# Designing a nanobody against RecA, one design at a time

The target is the recombinase RecA from Burkholderiales, possibly a single domain of it, and the binder is a nanobody. Both chains are numbered sequentially as shown.

Target sequence: MWPSGHPLLDAELPGAGWPAQALSEVLQAQPGLAEWRLLLPALRQVVAAGGHVLLIGPPHVPHLPGLAQQGLPAERVIRIEASTSAERLWATEQALLADGLWAVLSWLPQARAAQVRRLQVCAGRQAGPVFLFRPERVLTEASAAPLRLHLALGPCPHPLVVRIVKRRGPLHETPLQLASWPPGLMALLPPDQQGPLSPPSSPLSSPSPTVPASRPPLAPAVFTTVGLPAPHHAELDRPAARSLP

Starting binder sequence: QVQLQESGGGLVQAGGSLRLSCAASGRTSILNAMGWFRQAPGKEREFVATVGLYRNVRVYADFVKGRFTLSRDNAKNMVYLQMNSLKPEDTAVYYCGAYIRPGIYIEAEDYDYWGQGTQVTVSS

Folding the sequences together gives this model.
Amino acid sequence: MWPSGHPLLDAELPGAGWPAQALSEVLQAQPGLAEWRLLLPALRQVVAAGGHVLLIGPPHVPHLPGLAQQGLPAERVIRIEASTSAERLWATEQALLADGLWAVLSWLPQARAAQVRRLQVCAGRQAGPVFLFRPERVLTEASAAPLRLHLALGPCPHPLVVRIVKRRGPLHETPLQLASWPPGLMALLPPDQQGPLSPPSSPLSSPSPTVPASRPPLAPAVFTTVGLPAPHHAELDRPAARSLP
Amino acid sequence: QVQLQESGGGLVQAGGSLRLSCAASGRTSILNAMGWFRQAPGKEREFVATVGLYRNVRVYADFVKGRFTLSRDNAKNMVYLQMNSLKPEDTAVYYCGAYIRPGIYIEAEDYDYWGQGTQVTVSS
């Protein structure tokens, strides 16, 4: 279990944090807006424990000087570009089965339920937290992931709005509004903040500065357009990955 | 017996570009991936990027920030590292490496074959 760093969320998560050895699905209308705001506190803990952060098919290239200031030094973050759905699924499986401690962030816009089930089996080997980012349209599909969240931004000042769609234990779908931007993360989101690949500089000085209540509309998509190929079509999800170690 | 030969290094000003090449020869069919590490004086080899030879999966260390692009030409057994927006911090000897085990590996100890290295120097 990995504390999320969001007290309201941890109170509703069965283990008081993100599960280890299991999938957490994060469903969004658009990728690249809120992932870092949600996950950065837990990712710091993984890195502090000696782990790595692995990004598979991220929608934007991360702004690494800002992440280093937030406790994610450059040598602990690895980015994987994979142009097809089959390649992303294979890379995700390899990360789940890898030795060592990894926080795995995988953007799988074309994954199907059977593929998520396969990844859930593999996740049993990974001590780090594992996040699959999938589109909202799969909200109505069955999923093998034991934790599923819907993630959105609320109206200005853009709190994170998290709805637990699936969890172990009692069903509870009351939306949670998590506080404004975490300290330090705001410096990654200048006024123009969509996170294009030309991020401003903005190094952060302190891991816990106070954040003003009124915030720019942009999510922590301090990561902007990623140099990754467009998502691949489902027909490339063929079991070629079955031959993997 | 696989031999790796790097080329394309040299001197360039900050902001400039270079393209490194690595040619694989010998029993190249056993290779699963080829990639690049770099070593500045007095430092250990540092992972830069690797690409699968049977899957188009490219793995980058985060310090490249999209400035480096890895590509391959399987017909020629070549891997290329396009390096743009070079900074003085990128100055190092760049080594081509390859491994035979299936999977994704970013540690130098997991690479089975190495080239001799090519010097990249970025002046400010």
């Amino acid at each position: 279990m990995w504390p999320s760093g969001h007290p309201l969320l941890d109170a509703e998560l069965p283990g008081a944090g993100w599960p280890a050895q299991a999938l957490s699905e994060v469903l969004q209308a658009q990728p690249g807006l809120a992932e870092w705001r949600l996950l950065l506190p837990a990712l710091r803990q993984v890195v502090a424990a000696g782990g790595h952060v692995l990004l598979i098919g991220p929608p934007h290239v991360p702004h690494l000087p800002g992440l280093a200031q937030q406790g994610l030094p450059a040598e602990r973050v690895i980015r994987i570009e994979a142009s097809t759905s089959a390649e992303r699924l294979w890379a995700t499986e390899q990360a789940l089965l890898a030795d060592g401690l990894w926080a795995v962030l995988s953007w799988l816009p074309q994954a199907r339920a059977a593929q998520v089930r396969r990844l859930q089996v593999c996740a049993g080997r990974q001590a780090g937290p594992v996040f699959l980012f999938r589109p909202e349209r799969v909200l109505t599909e069955a999923s093998a992931a034991p934790l599923r969240l819907h993630l959105a931004l609320g109206p200005c000042p853009h709190p994170l709005v998290v709805r637990i769609v699936k969890r172990r234990g009692p069903l509870h779908e009351t939306p949670l509004q998590l506080a404004s931007w975490p300290p330090g993360l705001m410096a990654l989101l200048p006024p123009d903040q969509q996170g294009p690949l030309s991020p401003p500089s903005s190094p952060l000085s302190s891991p816990s500065p106070t954040v003003p209540a009124s915030r720019p509309p942009l999510a922590p998509a301090v990561f902007t357009t990623v140099g990754l190929p467009a998502p691949h079509h489902a027909e490339l999800d063929r079991p070629a990955a079955r031959s993997l170690p | 017996q696989v031999q790796l030969q790097e080329s394309g290094g040299g001197l360039v000003q900050a902001g400039g570009s270079l393209r490194l090449s690595c040619a694989a020869s010998g029993r190249t069919s056993i290779l699963n991936a080829m990639g690049w590490f770099r070593q500045a004086p007095g430092k250990e080899r540092e992972f830069v990027a690797t690409v699968g030879l049977y899957r188009n999966v490219r793995v980058y260390a985060d310090f490249v920030k999209g400035r480096f692009t890895l590509s391959r030409d399987n017909a020629k057994n070549m891997v290329y590292l396009q390096m743009n927006s070079l900074k003085p911090e990128d100055t190092a000897v760049y080594y081509c490496g390859a491994y035979i085990r299936p999977g994704i590996y970013i540690e130098a100890e997991d690479y089975d074959y190495w080239g001799q290295g090519t010097q990249v120097t970025v002046s400010s």

The structures came from a model and the binding effects from scoring those modelled interfaces, so everything below is computed and nothing was measured.

## E107F

The first design changed one residue of the starting nanobody, which served as the first parent sequence. E107 sits in CDR3, and its side chain had no steady contact with the target. The mutation replaced a charged side chain with an aromatic one.

With E107F on the binder, predicted affinity increased relative to the parent sequence. F107 now lay against H52 and W102 of the target, and the modelled pose shifted. A likely reason is that an uncharged aromatic ring suits these two ring-bearing residues better than a carboxylate does. E107F was carried forward into the new parent sequence.

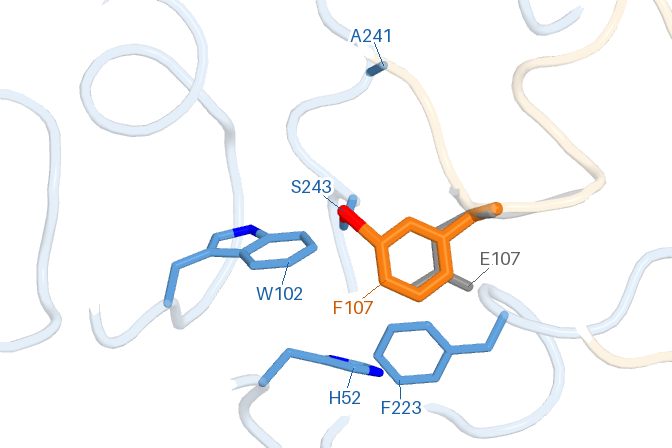
E107F beside the target's H52, W102, F223, A241 and S243, with the old side chain in gray, the new one in orange and the target in blue. In every panel, a dashed line is a polar contact in that particular model; only those that persist from model to model count as bonds in the text.

## G103E, F107W and D110Q

This design made three mutations in CDR3. In the parent sequence, G103 made only marginal contact with the target's W90 and Q94. F107 lay against H52 and W102. D110 formed a salt bridge with the target's R238, though it also sat near the like-charged E235.

The triple variant was built from the parent sequence, and toward the target it was predicted to be much the weaker binder. The model gave no reliable placement, so no new contacts can be read. Glutamine carries no charge, so D110Q would give up the attraction to R238; that may have contributed, but the three effects cannot be separated. The parent sequence stayed as it was.

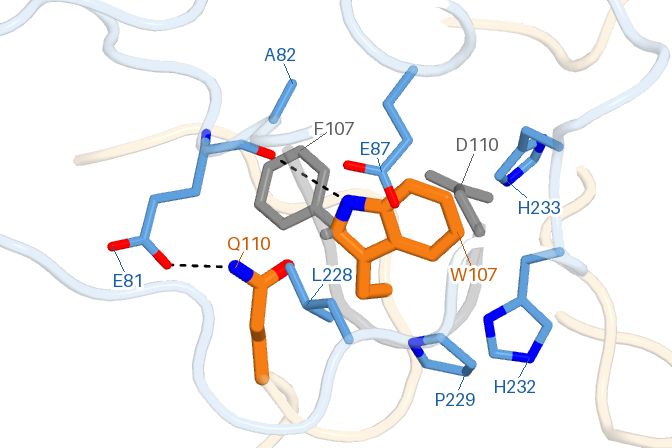
F107W and D110Q beside the target's E81, A82, E87, L228, P229, H232 and H233.

## V57T

V57, in CDR2, lay against the target's E87 and W90. The mutation kept a side chain of similar size but exchanged a methyl group for a hydroxyl.

Owing to V57T, the complex was predicted to weaken greatly. The variant had no dependable modelled pose. Threonine is more polar than valine, which may suit the surface of W90 less well, but the known contacts do not fully explain so large a drop from so small a change. V57 was kept.

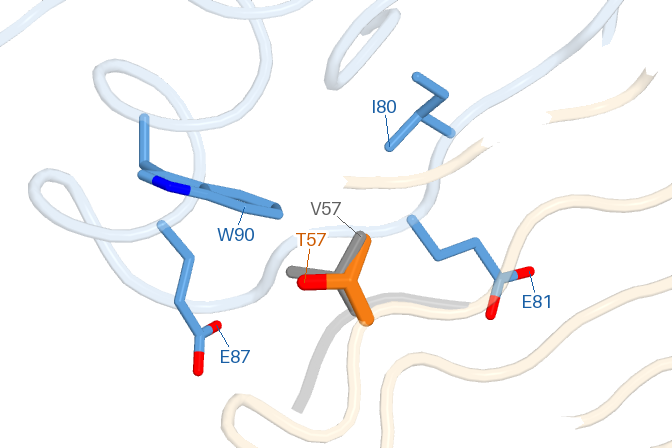
V57T, laid onto the earlier design's pose, beside the target's I80, E81, E87 and W90.

## R58T

R58, also in CDR2, met the target's E81 in two ways: a hydrogen bond between the two backbones, and a salt bridge from its side chain. Threonine is shorter and uncharged.

With R58T on the binder, predicted affinity decreased sharply relative to the parent sequence. The model could not place this variant with confidence. The probable cost is the salt bridge, which threonine cannot form. R58 was retained.

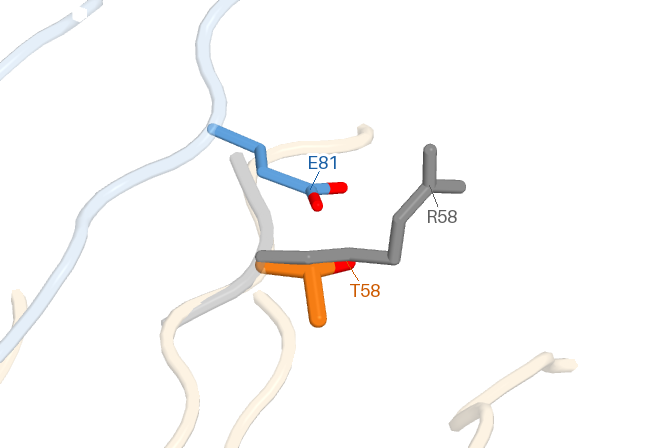
R58T, laid onto the earlier design's pose, beside the target's E81.

## Y111I

Y111 lies in CDR3 and had no steady contact with the target. The mutation replaced its aromatic, hydroxyl-bearing side chain with a branched aliphatic one.

The Y111I variant was built from the parent sequence, and toward the target it was predicted to be far weaker. No trustworthy pose emerged. The contacts do not explain this result, since the tyrosine had none to lose. It may matter to the loop itself, but nothing here shows that. Y111 remained in place.

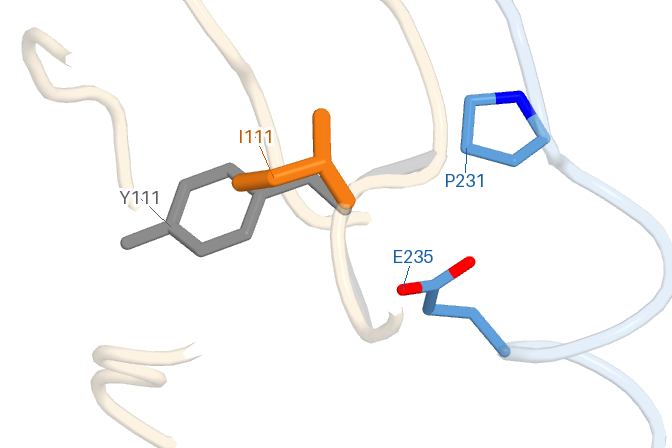
Y111I, laid onto the earlier design's pose, beside the target's P231 and E235.

## R58H

This design returned to R58, with its backbone hydrogen bond and salt bridge to the target's E81. Histidine is polar and aromatic, but mostly uncharged at neutral pH.

Owing to R58H, the complex was predicted to weaken by a large margin. Again the model offered no firm placement. As with threonine, the likely problem is a poorer charge partner for E81. The parent sequence did not change.

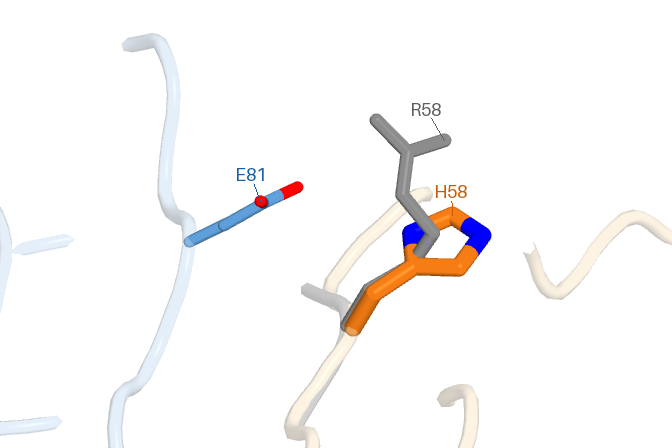
R58H, laid onto the earlier design's pose, beside the target's E81.

## I100G, D110S and Y113D

Three CDR3 residues changed together. I100 and Y113 had no steady target contact. D110 had its salt bridge with the target's R238 and its like-charged neighbor, E235.

With these mutations on the binder, predicted affinity decreased greatly relative to the parent sequence. The new contacts are unknown, because the modelled pose was not reliable. Serine, being uncharged, cannot hold the salt bridge to R238, which is one plausible cost among three entangled changes. None was carried forward.

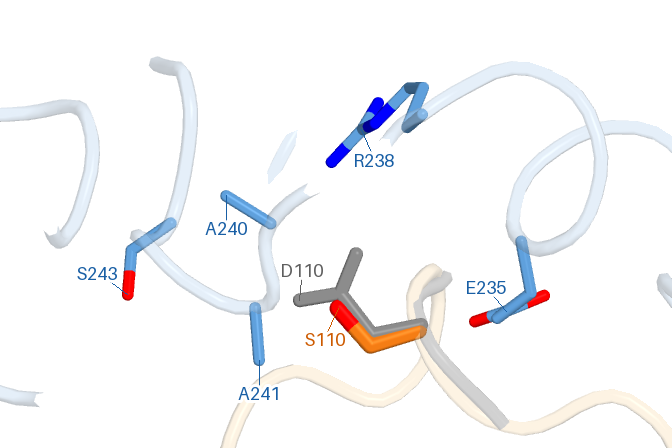
D110S, laid onto the earlier design's pose, beside the target's E235, R238, A240, A241 and S243.

## I100L, G103D and F107D

Here I100, without a steady contact, became leucine. G103, marginally touching the target's W90 and Q94, became aspartate. F107, lying against H52 and W102, also became aspartate.

This variant was built from the parent sequence, and toward the target it was predicted to be much the weaker binder. No confident arrangement was found. Aspartate at 107 has no ring to set against H52 and W102, which may account for part of the loss. The design does not isolate that mutation, and the parent sequence stood.

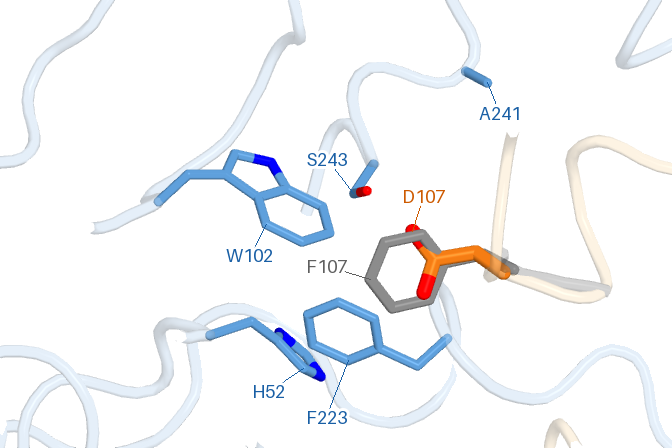
F107D, laid onto the earlier design's pose, beside the target's H52, W102, F223, A241 and S243.

## N56E, F107D and D112N

N56, in CDR2, made a hydrogen bond to the target's E87 through its own backbone. F107 lay against H52 and W102, while D112, in CDR3, had no steady contact. All three were mutated.

Owing to these mutations, the complex was predicted to weaken severely. The resulting pose was too uncertain to interpret. N56E would bring a negative charge close to the negatively charged E87, a possible source of repulsion, although F107D was present too and blame cannot be divided. All three parent residues were kept.

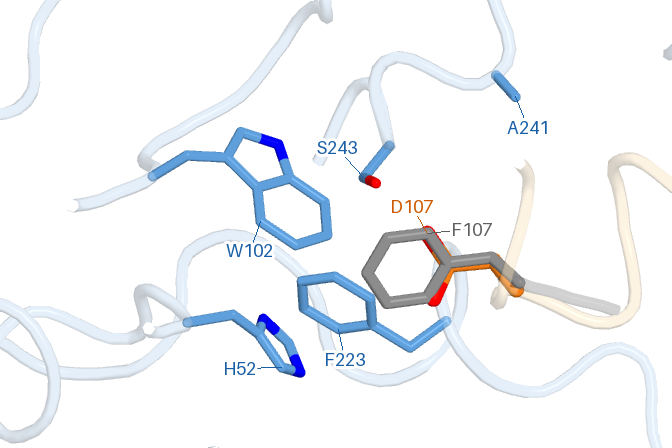
F107D, laid onto the earlier design's pose, beside the target's H52, W102, F223, A241 and S243.

## G103P, Y111H and D112A

This design changed three more CDR3 residues. G103 made marginal contact with the target's W90 and Q94; Y111 and D112 had no steady contact.

With the three mutations on the binder, predicted affinity decreased strongly relative to the parent sequence. The model did not settle on a credible pose. Proline is far more rigid than glycine, so G103P may have disturbed the loop, but the contacts cannot confirm this or single out one mutation. The parent sequence still differed from the start only by E107F.

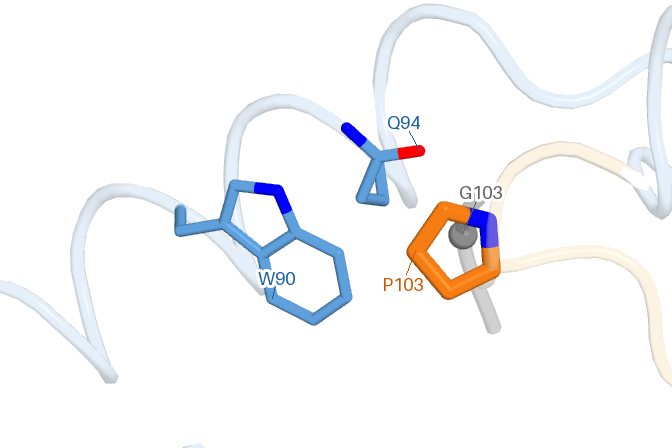
G103P, laid onto the earlier design's pose, beside the target's W90 and Q94.

## G52F, Y54R and Y105F

Two of these mutations were in CDR2, where neither G52 nor Y54 had a steady target contact. The third was in CDR3, where Y105 lay against the target's A240.

The triple variant was built from the parent sequence, and toward the target it was predicted to be far stronger. F52 now lay against W90. R54 made no steady contact, F105 no longer touched A240, and the pose shifted. The new aromatic contact between F52 and W90 is the most visible candidate for the gain, but the mutations were never separated. All three joined E107F in the new parent sequence.

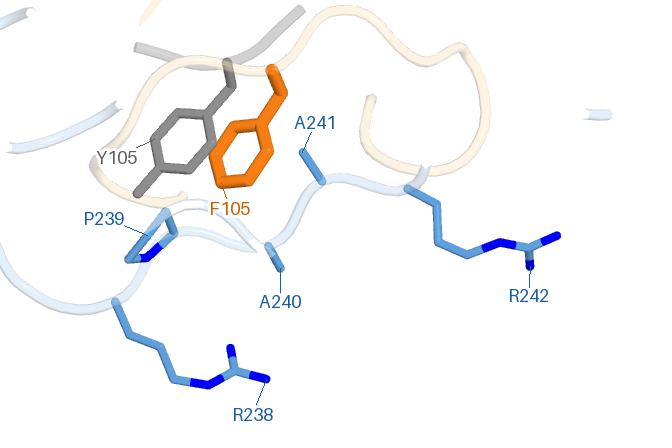
Y105F beside the target's R238, P239, A240, A241 and R242.

## N56L, R58K and G103S

In the new parent sequence, N56 kept its backbone hydrogen bond to the target's E87. R58 kept its backbone pairing with E81, though the salt bridge was no longer seen. G103 made slight contact with Q94. This design changed all three.

Owing to these mutations, the complex was predicted to stay about as strong as before. L56 touched E87 without the earlier hydrogen bond, K58 preserved the backbone pairing, and S103 still made only slight contact with Q94. The pose shifted, and I104 of the binder gained contact with the target's I80. That hydrophobic gain may have offset the lost hydrogen bond. The mutations were not carried forward.

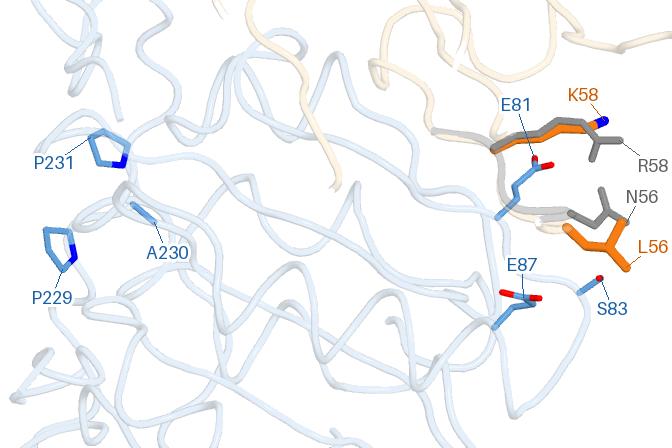
N56L and R58K beside the target's E81, S83, E87, P229, A230 and P231.

## R58Y

R58 was now tested alone in the newer parent sequence, where its listed contact was the backbone pairing with the target's E81. Tyrosine replaces a flexible, positively charged side chain with an aromatic one.

With R58Y on the binder, predicted affinity matched that of the parent sequence. Y58 kept the backbone pairing, although the pose shifted. With no salt bridge left to lose, the positive charge probably mattered less here than in the earlier parent. R58 was kept.

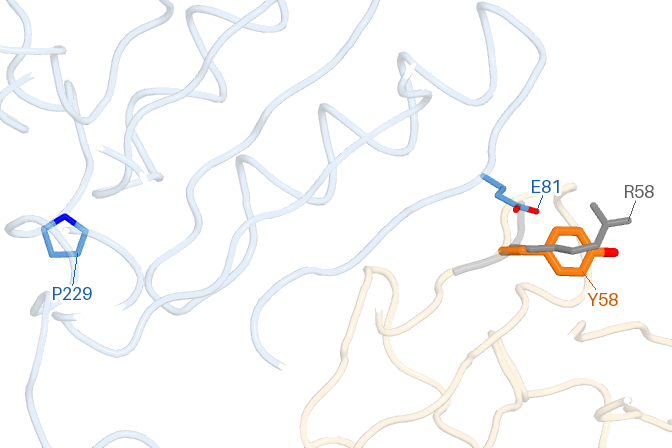
R58Y beside the target's E81 and P229.

## R55Q, R58I and R101L

This design removed three positive charges. R55, in CDR2, lay against the target's W90. R58 paired with E81 through the backbone. R101, in CDR3, had no steady contact.

The variant was built from the parent sequence, and toward the target it was predicted to be much weaker. Q55 still touched W90, I58 still paired with E81, and L101 made no steady contact. Yet the pose shifted, and the binder's I104 lost its contacts with W90 and A91. That lost hydrophobic contact probably contributed, though which mutation caused it is unclear. The parent sequence was unchanged.

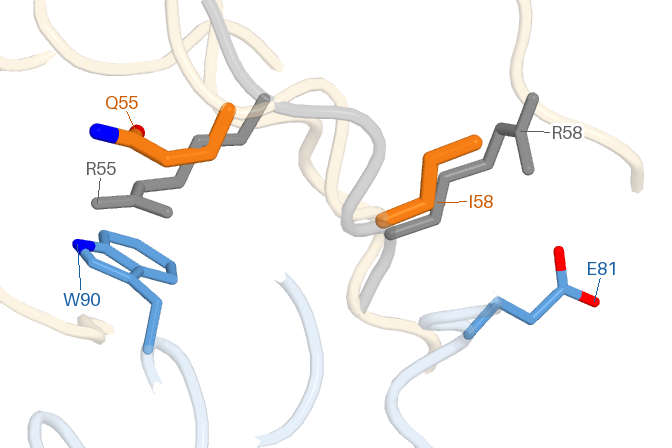
R55Q and R58I beside the target's E81 and W90.

## F52G, F105Y and F107L

Three phenylalanines changed at once. F52 lay against the target's W90, F107 against H52 and A241, and F105 had no steady contact.

Owing to these mutations, the complex was predicted to weaken greatly. G52, Y105 and L107 all lacked steady target contacts. The pose shifted, and the binder's D62 gained a contact with A74. Losing two aromatic contacts, at 52 and 107, is the likely cost, but their shares cannot be told apart. All three phenylalanines stayed.

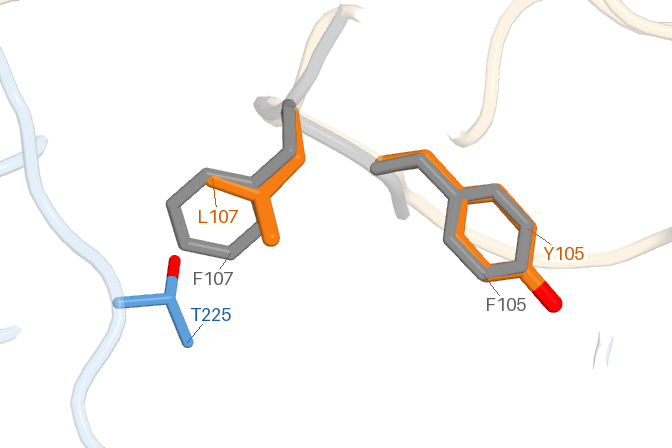
F107L and F105Y beside the target's T225.

## I106P

I106, in CDR3, lay against the target's H52, I78 and W102. Proline offers a smaller, more rigid side chain.

With I106P on the binder, predicted affinity decreased clearly relative to the parent sequence. P106 touched only W102. The pose shifted, giving D62 a contact with A74 and I104 one with I80, but these evidently did not compensate. The probable reason is the loss of hydrophobic contact at 106. The isoleucine was kept.

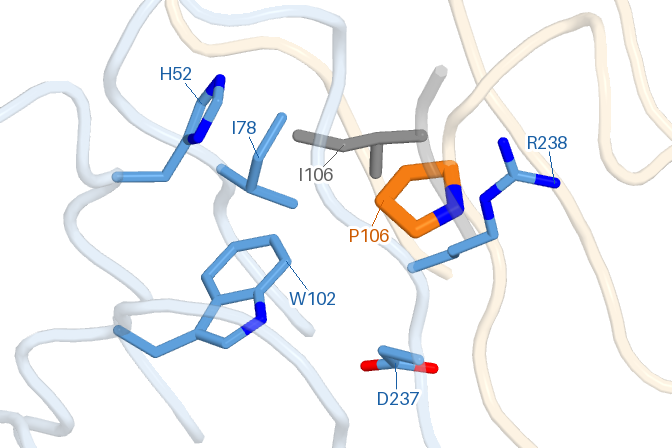
I106P beside the target's H52, I78, W102, D237 and R238.

## The overall best sequence

The overall best was the parent sequence carrying E107F, G52F, Y54R and Y105F. It was predicted to bind far better than the starting nanobody, with a confidently modelled interface.

Final binder sequence: QVQLQESGGGLVQAGGSLRLSCAASGRTSILNAMGWFRQAPGKEREFVATVFLRRNVRVYADFVKGRFTLSRDNAKNMVYLQMNSLKPEDTAVYYCGAYIRPGIFIFAEDYDYWGQGTQVTVSS

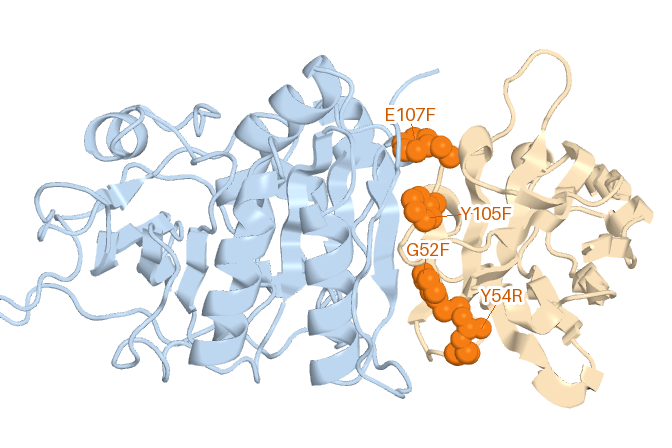
The whole final complex, with the target in pale blue, the binder in pale orange and the side chains that differ from the start as orange spheres.

## What this target wants from a binder

The predictions favor aromatic and hydrophobic side chains around the target's W90, H52, I78 and W102. In CDR2, that means phenylalanine at 52 and valine at 57, both near W90. In CDR3, it means isoleucine at 104 and 106 and phenylalanine at 107. The evidence is firmest where single mutations were tried: V57T, I106P and E107F. Support for F52 comes only from grouped mutations.

Position 58 depends on its surroundings. Threonine and histidine fared poorly while arginine held a salt bridge to E81. In the later parent sequence, tyrosine was tolerated alone and lysine within a group. The backbone pairing with E81 persisted wherever a pose could be read, so it did not guarantee strong predicted binding.

Backbone pairing at Y60 and D62, with the target's R79 and V77, also runs through the final interface. Those positions were never varied, so their importance is untested.

Several cautions follow. The predictions favor avoiding acidic residues at 107, and probably at 56 near E87, though both were tested only in groups. Keeping D110 negatively charged looks prudent given R238 nearby, again on grouped evidence. Y111 is best left alone: isoleucine there was costly even without a visible contact to lose. At G103, glutamate, aspartate and proline appeared only in groups that fared badly, while serine appeared in one that held level.